The binder covered a largely helical surface of the DUF7660 domain-containing protein from Actinomycetes, where a patch of aromatic and small nonpolar side chains was bordered by charged residues, most of them acidic.

Target sequence, possibly one domain of the protein: MDIEEIGSEVSGREGMIDFLRSAASDLTQSGDDWENATLQEFLEAWAAWLQDTPGWFANRGEPVPSQPSWDLLAKMVLAARVYE

Starting design, a 66-residue minibinder: MTKTEKILLRFEALASFLEKRGQTELVLKVERKKKAVENNPDDPALGMYWINKAVEVVAEKLKAQQ

Predicted starting complex, target first:
Amino acid sequence: MDIEEIGSEVSGREGMIDFLRSAASDLTQSGDDWENATLQEFLEAWAAWLQDTPGWFANRGEPVPSQPSWDLLAKMVLAARVYE
Amino acid sequence: MTKTEKILLRFEALASFLEKRGQTELVLKVERKKKAVENNPDDPALGMYWINKAVEVVAEKLKAQQ
């Protein structure tokens, strides 16, 4: 199952644990698909994506939430892999 | 045609434009974002986000080459 599909189905804390372990495996097996494949690149991209969050939620017609859900956290990880 | 399918056609057009100009690195960047959209066909808002981001990145990188 592709990492995007796994990350779209995250529910609760245990779902997030499983997703993060799948993402670590995906980095090892499919790292060429990651724009941001080092820890430093990934963390910087996550921060940059968070600055861009108003655009993400505006495309959905929604305000930026004050607190992340587990679903949003998984979406952050998926986005940080390819964001620039 | 679905909204996501229309977005994927825009990705294909962008990648083709870049390939014709020998922009191999930019094609890879576009393809990574396209893959996220291909894997989320029922989420056109996600597709719109990534196509707009891909266009922004390409425009930025091409301007920097001038």

The binder's second helix faced the acidic border, including target D33, E35 and E84, while its third helix lay across target W49, W56 and Y83. All the structures and binding outcomes described here came from computation, and none from experiment. Each variant carried one substitution in the parent sequence, meaning the best design up to that point, and was compared with it.

## Variant 1: N39G

N39G, at the end of the binder's second helix, was predicted to improve binding. The asparagine had hydrogen-bonded to target D2 and rested against target D2 and E4, whereas glycine only grazed that region. Binder K35 gained packing against target D33. These contacts did not clearly explain the gain, though glycine may have eased the turn out of the helix. N39G entered the parent sequence.

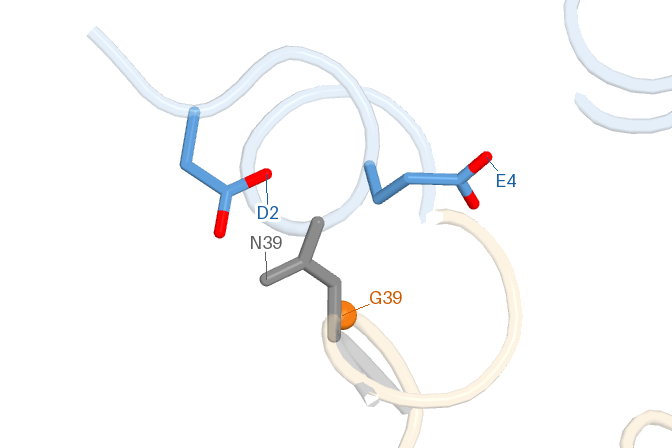
Binder N39G near target D2 and E4, with the old side chain in gray, the new residue in orange and target residues in blue. Dashes in these pictures mark polar contacts in a single prediction; only those that persist from model to model count as bonds in the text.

## Variant 2: K53N

In the third helix, K53N was predicted to impair binding. The lysine had lain against target Y83 and hydrogen-bonded to it, but the shorter asparagine scarcely reached target Y83 or E84. Binder Y49 picked up contact with target Y83, while binder K35 lost its packing against target D33. Reduced reach was a plausible cause, and lysine was retained.

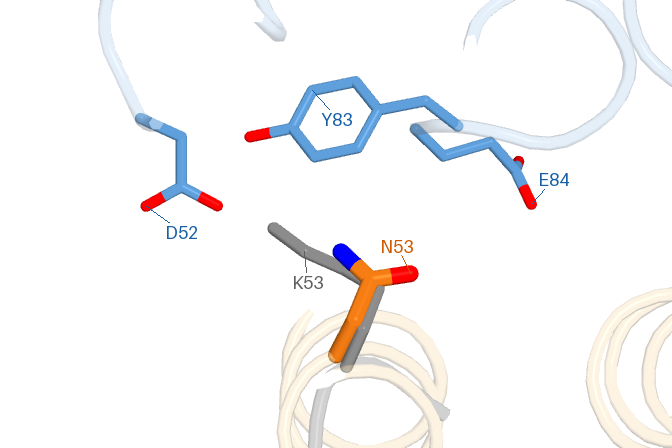
Binder K53N with target D52, Y83 and E84.

## Variant 3: W50F

W50F, also in the third helix, was predicted to impair binding severely. The tryptophan had covered target A79, V82 and Y83, and with phenylalanine the binder could not be placed reliably on the target. An aromatic ring alone seemed insufficient, perhaps because this nonpolar patch needed the broader face of an indole. The substitution was dropped.

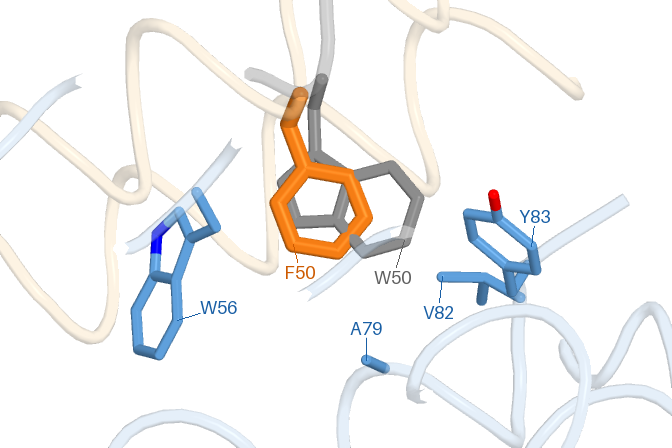
Binder W50F beside target W56, A79, V82 and Y83.

## Variant 4: L28F

Predicted binding was essentially unchanged by L28F in the second helix. Neither leucine nor phenylalanine made persistent contact with the target, so the added bulk probably had nothing to engage there. The parent sequence kept its leucine.

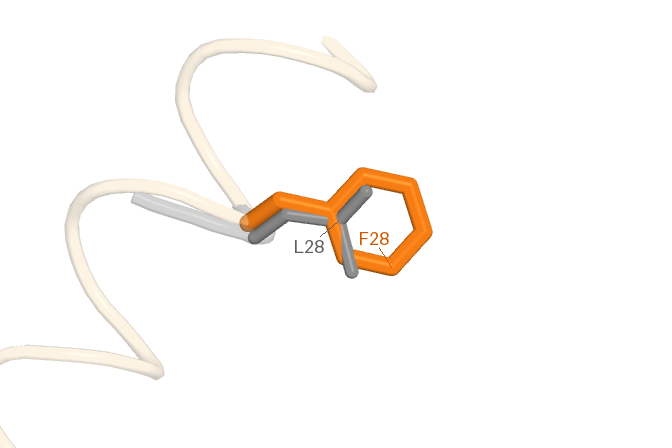
Binder L28F, with no target residue near enough to be drawn.

## Variant 5: W50T

Threonine in place of the third-helix tryptophan, W50T, was predicted to impair binding greatly. No dependable model of the complex emerged. A small, partly polar side chain would be a poor cover for target A79, V82 and Y83, and together with W50F this suggested a need for a large nonpolar surface. Tryptophan stayed.

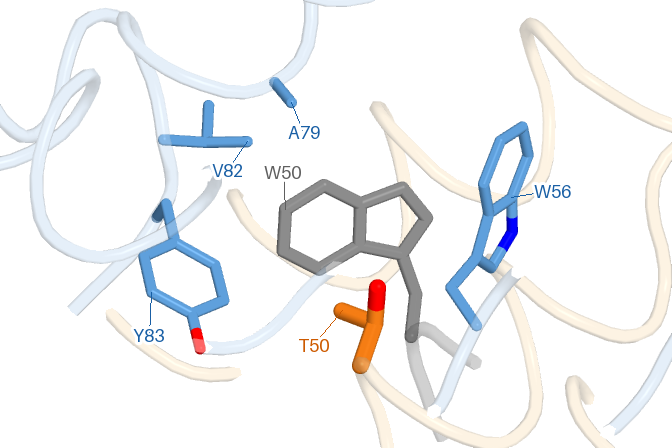
Binder W50T with target W56, A79, V82 and Y83.

## Variant 6: K29L

The second-helix substitution K29L was predicted to impair binding. The lysine had formed salt bridges with target E35 and E84 and packed against the latter, while leucine merely brushed them. Target E84 also lost its salt bridge to binder K33 and its contact with binder V57. Removing the positive charge appeared to loosen the surrounding interface, and the variant was set aside.

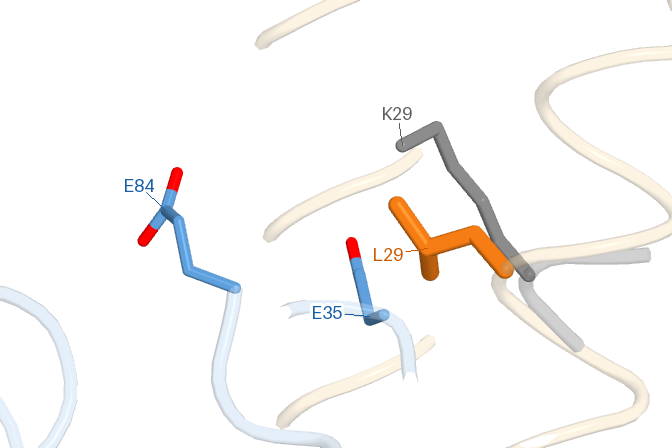
Binder K29L near target E35 and E84.

## Variant 7: R32L

One turn along the same helix, R32L was predicted to impair binding sharply. The arginine had hydrogen-bonded to the backbone of target D32, lain against target D33 and E35, and formed a salt bridge with that glutamate. With leucine, the binder's placement became uncertain. Leucine offers neither charge nor side-chain hydrogen bonds, a likely mismatch for this acidic stretch, and it was not adopted.

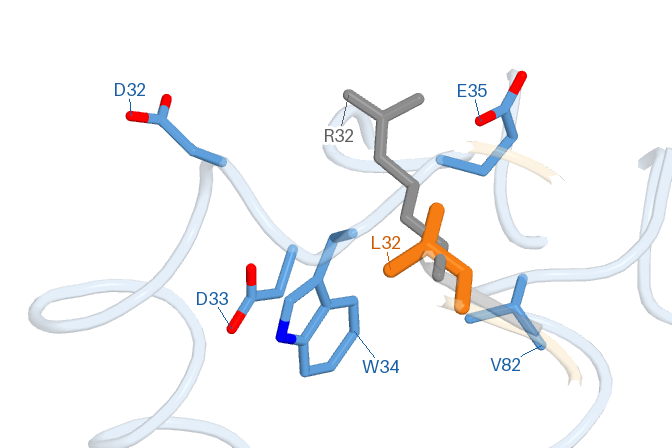
Binder R32L with target D32, D33, W34, E35 and V82.

## Variant 8: A36N

A36N, in the second helix, was predicted to improve binding. Alanine had made only glancing contact with target E4, whereas asparagine settled against target L78 and hydrogen-bonded to its backbone. Binder R32 and K33 both gained packing against target V82, and binder K35 against target E4, although binder N40 lost its hydrogen bond to that glutamate. The compact amide may have anchored the helix more snugly. A36N joined N39G in the parent sequence.

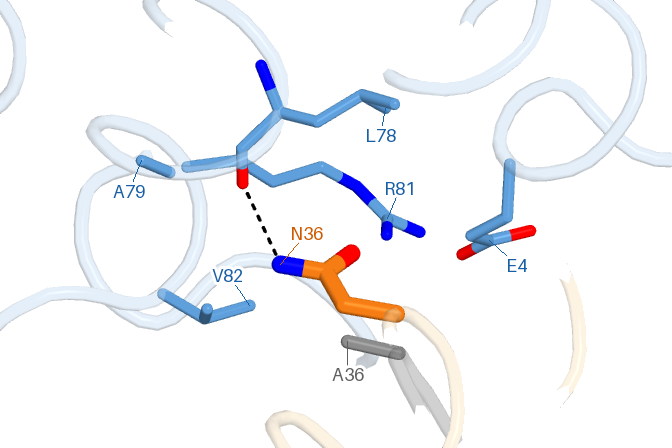
Binder A36N among target E4, L78, A79, R81 and V82.

## Variant 9: Y49H

On the third helix, Y49H was predicted to impair binding. Histidine preserved the tyrosine's packing against target W49, D52 and W56 but lost the hydrogen bonds to target W49 and D52, probably because it could not reach as far as the phenolic hydroxyl. Other contacts shifted both ways: for example, binder A45 met target N59, while binder K35 lost its salt bridge to target D33. Tyrosine was kept.

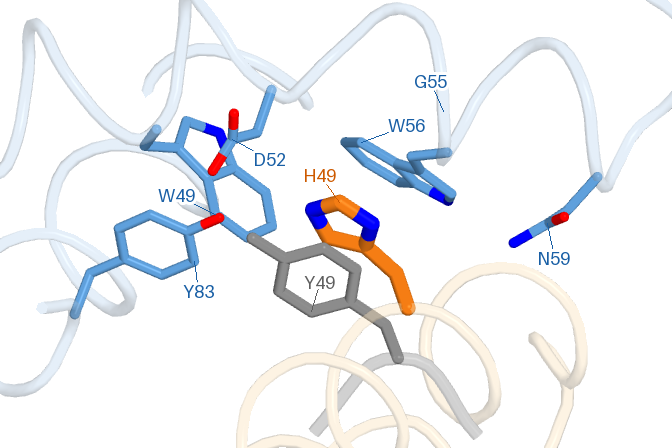
Binder Y49H with target W49, D52, G55, W56, N59 and Y83.

## Variant 10: K53N

Tried again in a parent sequence that now included A36N, K53N was still predicted to impair binding. This time both lysine and asparagine rested against target Y83, so the local contacts did not explain the difference. Binder K61 gained a salt bridge with target E84 as binder K33 lost one, and binder N36 lost its packing against target L78. The cost may have been indirect, and lysine again remained.

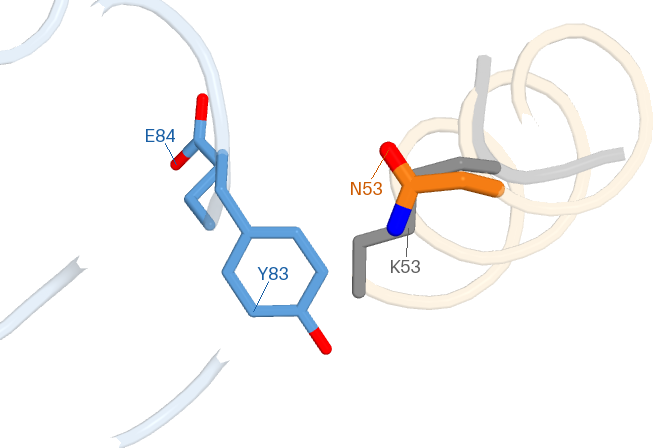
Binder K53N beside target Y83 and E84.

## Variant 11: K33I

A large impairment of binding was predicted for K33I in the second helix. The lysine had packed against target V82, hydrogen-bonded to its backbone and paired with target E84. The variant gave no trustworthy bound arrangement. Isoleucine could in principle supply nonpolar contact, but neither polar interaction, which probably mattered here. It was discarded.

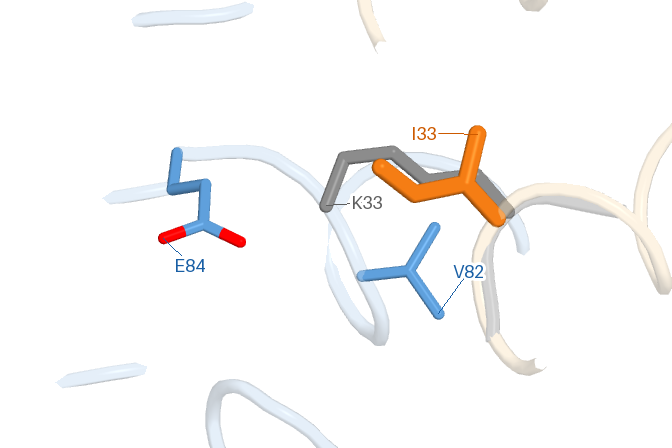
Binder K33I, laid onto the earlier design's pose, with target V82 and E84.

## Variant 12: K29A

K29A was predicted to impair binding heavily. It removed the second-helix lysine that bridged target E35 and E84, and the binder's position could no longer be assigned with confidence. Leucine had also lacked the charge but cost less, suggesting that side-chain bulk contributed alongside electrostatics. The parent sequence stood.

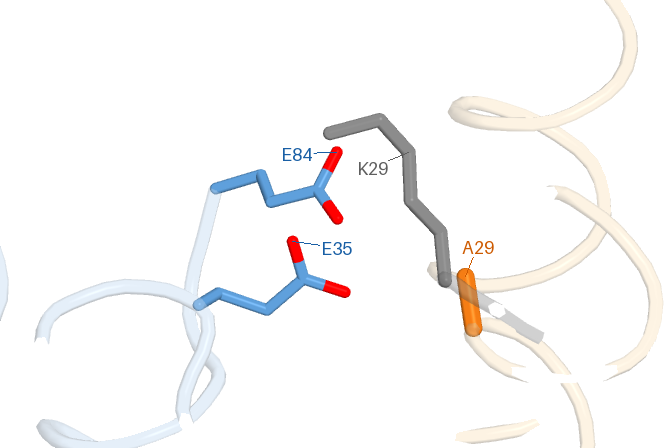
Binder K29A with target E35 and E84.

## Variant 13: R32Y

The second-helix variant R32Y was predicted to impair binding markedly. Arginine had engaged target D32, D33, E35 and, in this parent sequence, V82, but tyrosine yielded no reliable complex. Since tyrosine is large and can donate a hydrogen bond, this result and R32L together pointed to arginine's charge and flexible reach. Arginine was retained.

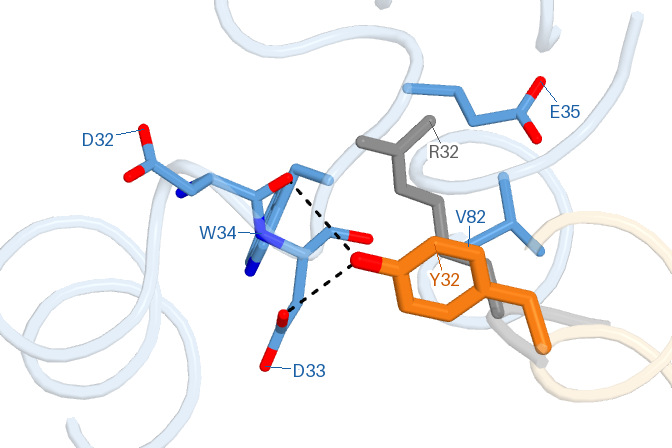
Binder R32Y near target D32, D33, W34, E35 and V82.

## Variant 14: L46W

Near the start of the third helix, L46W was predicted to improve binding greatly. Leucine had packed against target W56, and tryptophan kept that contact while extending to target K75. An indole can lie against both an aromatic ring and the aliphatic stem of a lysine, so it plausibly filled space that leucine had left open. L46W was carried forward with N39G and A36N.

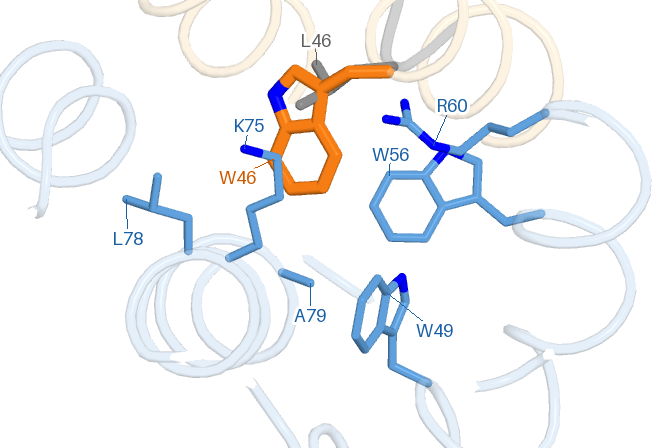
Binder L46W among target W49, W56, R60, K75, L78 and A79.

## Variant 15: K33R

K33R, in the second helix, was predicted to impair binding severely. Arginine kept the packing and backbone hydrogen bond at target V82, but its salt bridge went to target E35 instead of E84. Binder K29 lost packing against target E84, and target Y83 lost both its packing with binder W50 and its hydrogen bond to binder K53. New links from binder R32 to the backbone of target D33 and from binder K61 to target E84 apparently did not compensate. Alongside K33I, this implied that lysine's shape mattered as well as its charge, and lysine stayed.

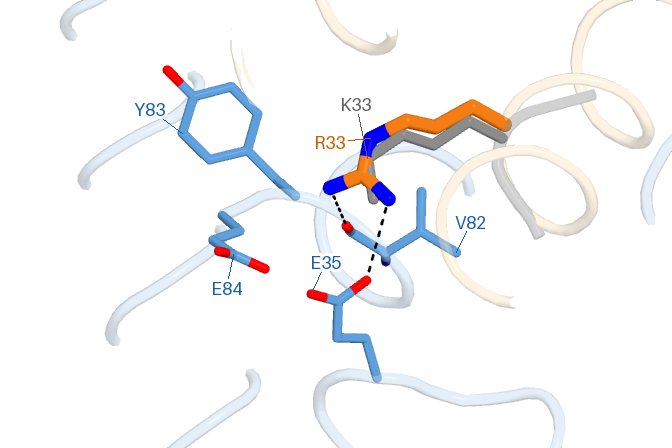
Binder K33R with target E35, V82, Y83 and E84.

## Variant 16: K53E

The third-helix charge reversal K53E was predicted to impair binding. In this parent sequence, lysine had formed a salt bridge with target D52 and a hydrogen bond with target Y83. Glutamate kept only the packing against that tyrosine and brought a negative charge close to the aspartate. Binder K35 also came near the like-charged target R81. Repulsion may have contributed, though the neutral asparagine variants suggested that losing lysine was itself costly. K53E was not kept.

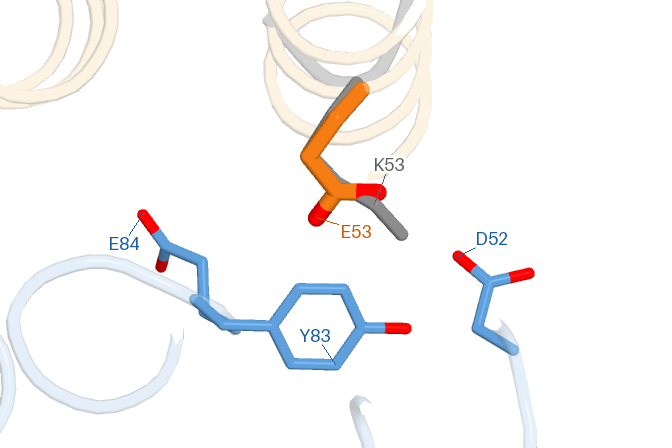
Binder K53E near target D52, Y83 and E84.

## Variant 17: N36F

N36F, in the second helix, was predicted to impair binding strongly. Asparagine had fitted against target L78 and bonded to its backbone, whereas phenylalanine left the bound arrangement unresolved. The ring could not make that hydrogen bond and, given that alanine had been tolerated, was probably too bulky. Asparagine remained.

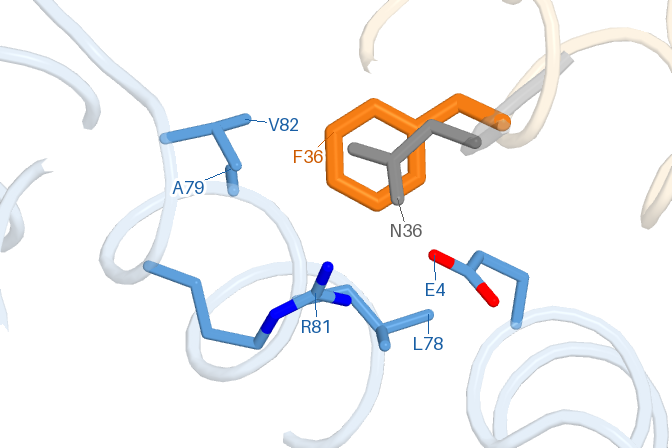
Binder N36F with target E4, L78, A79, R81 and V82.

## The resulting design

The best design combined A36N, N39G and L46W. It was predicted to bind far better than the starting design, and its interface was modelled with confidence.

Final sequence: MTKTEKILLRFEALASFLEKRGQTELVLKVERKKKNVEGNPDDPAWGMYWINKAVEVVAEKLKAQQ

In this complex, the backbone of binder G39 hydrogen-bonded to target S8, which binder N40 also touched. Binder D43 and A45 still engaged target R60, and binder V57 lay against target E84.

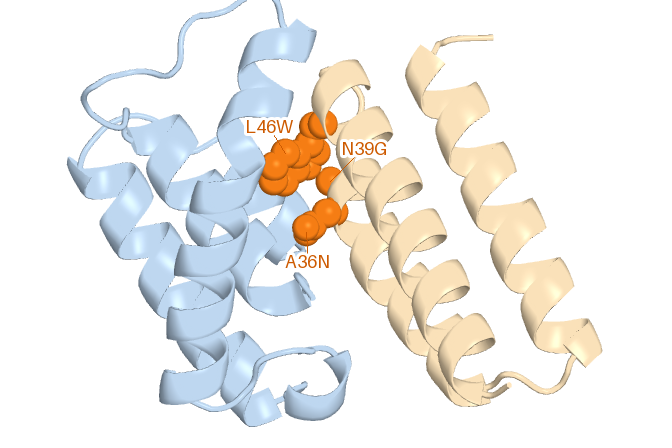
The whole final complex, with the target in pale blue, the binder in pale orange and side chains that differ from the start as orange spheres.

## What the target favored

On the binder's third helix, the predictions favored large aromatic side chains: W46 against target W56 and K75, W50 over target A79, V82 and Y83, and Y49 hydrogen-bonding to target W49 and D52. Binder K53 supplied a long, positive side chain beside target D52 and Y83.

On the second helix, they favored binder K29, R32 and K33 facing the acidic border around target E35 and E84. A compact hydrogen-bonding side chain, binder N36, suited the backbone of target L78, and glycine was preferred to asparagine at binder position 39.

The predictions argued against shrinking binder Y49 or W50, removing the positive charge at binder positions 29, 32, 33 or 53, and placing a bulky ring at binder position 36. Even arginine for lysine at binder position 33 was strongly disfavored, so matching the target's charge appeared to help only when the side chain also fitted.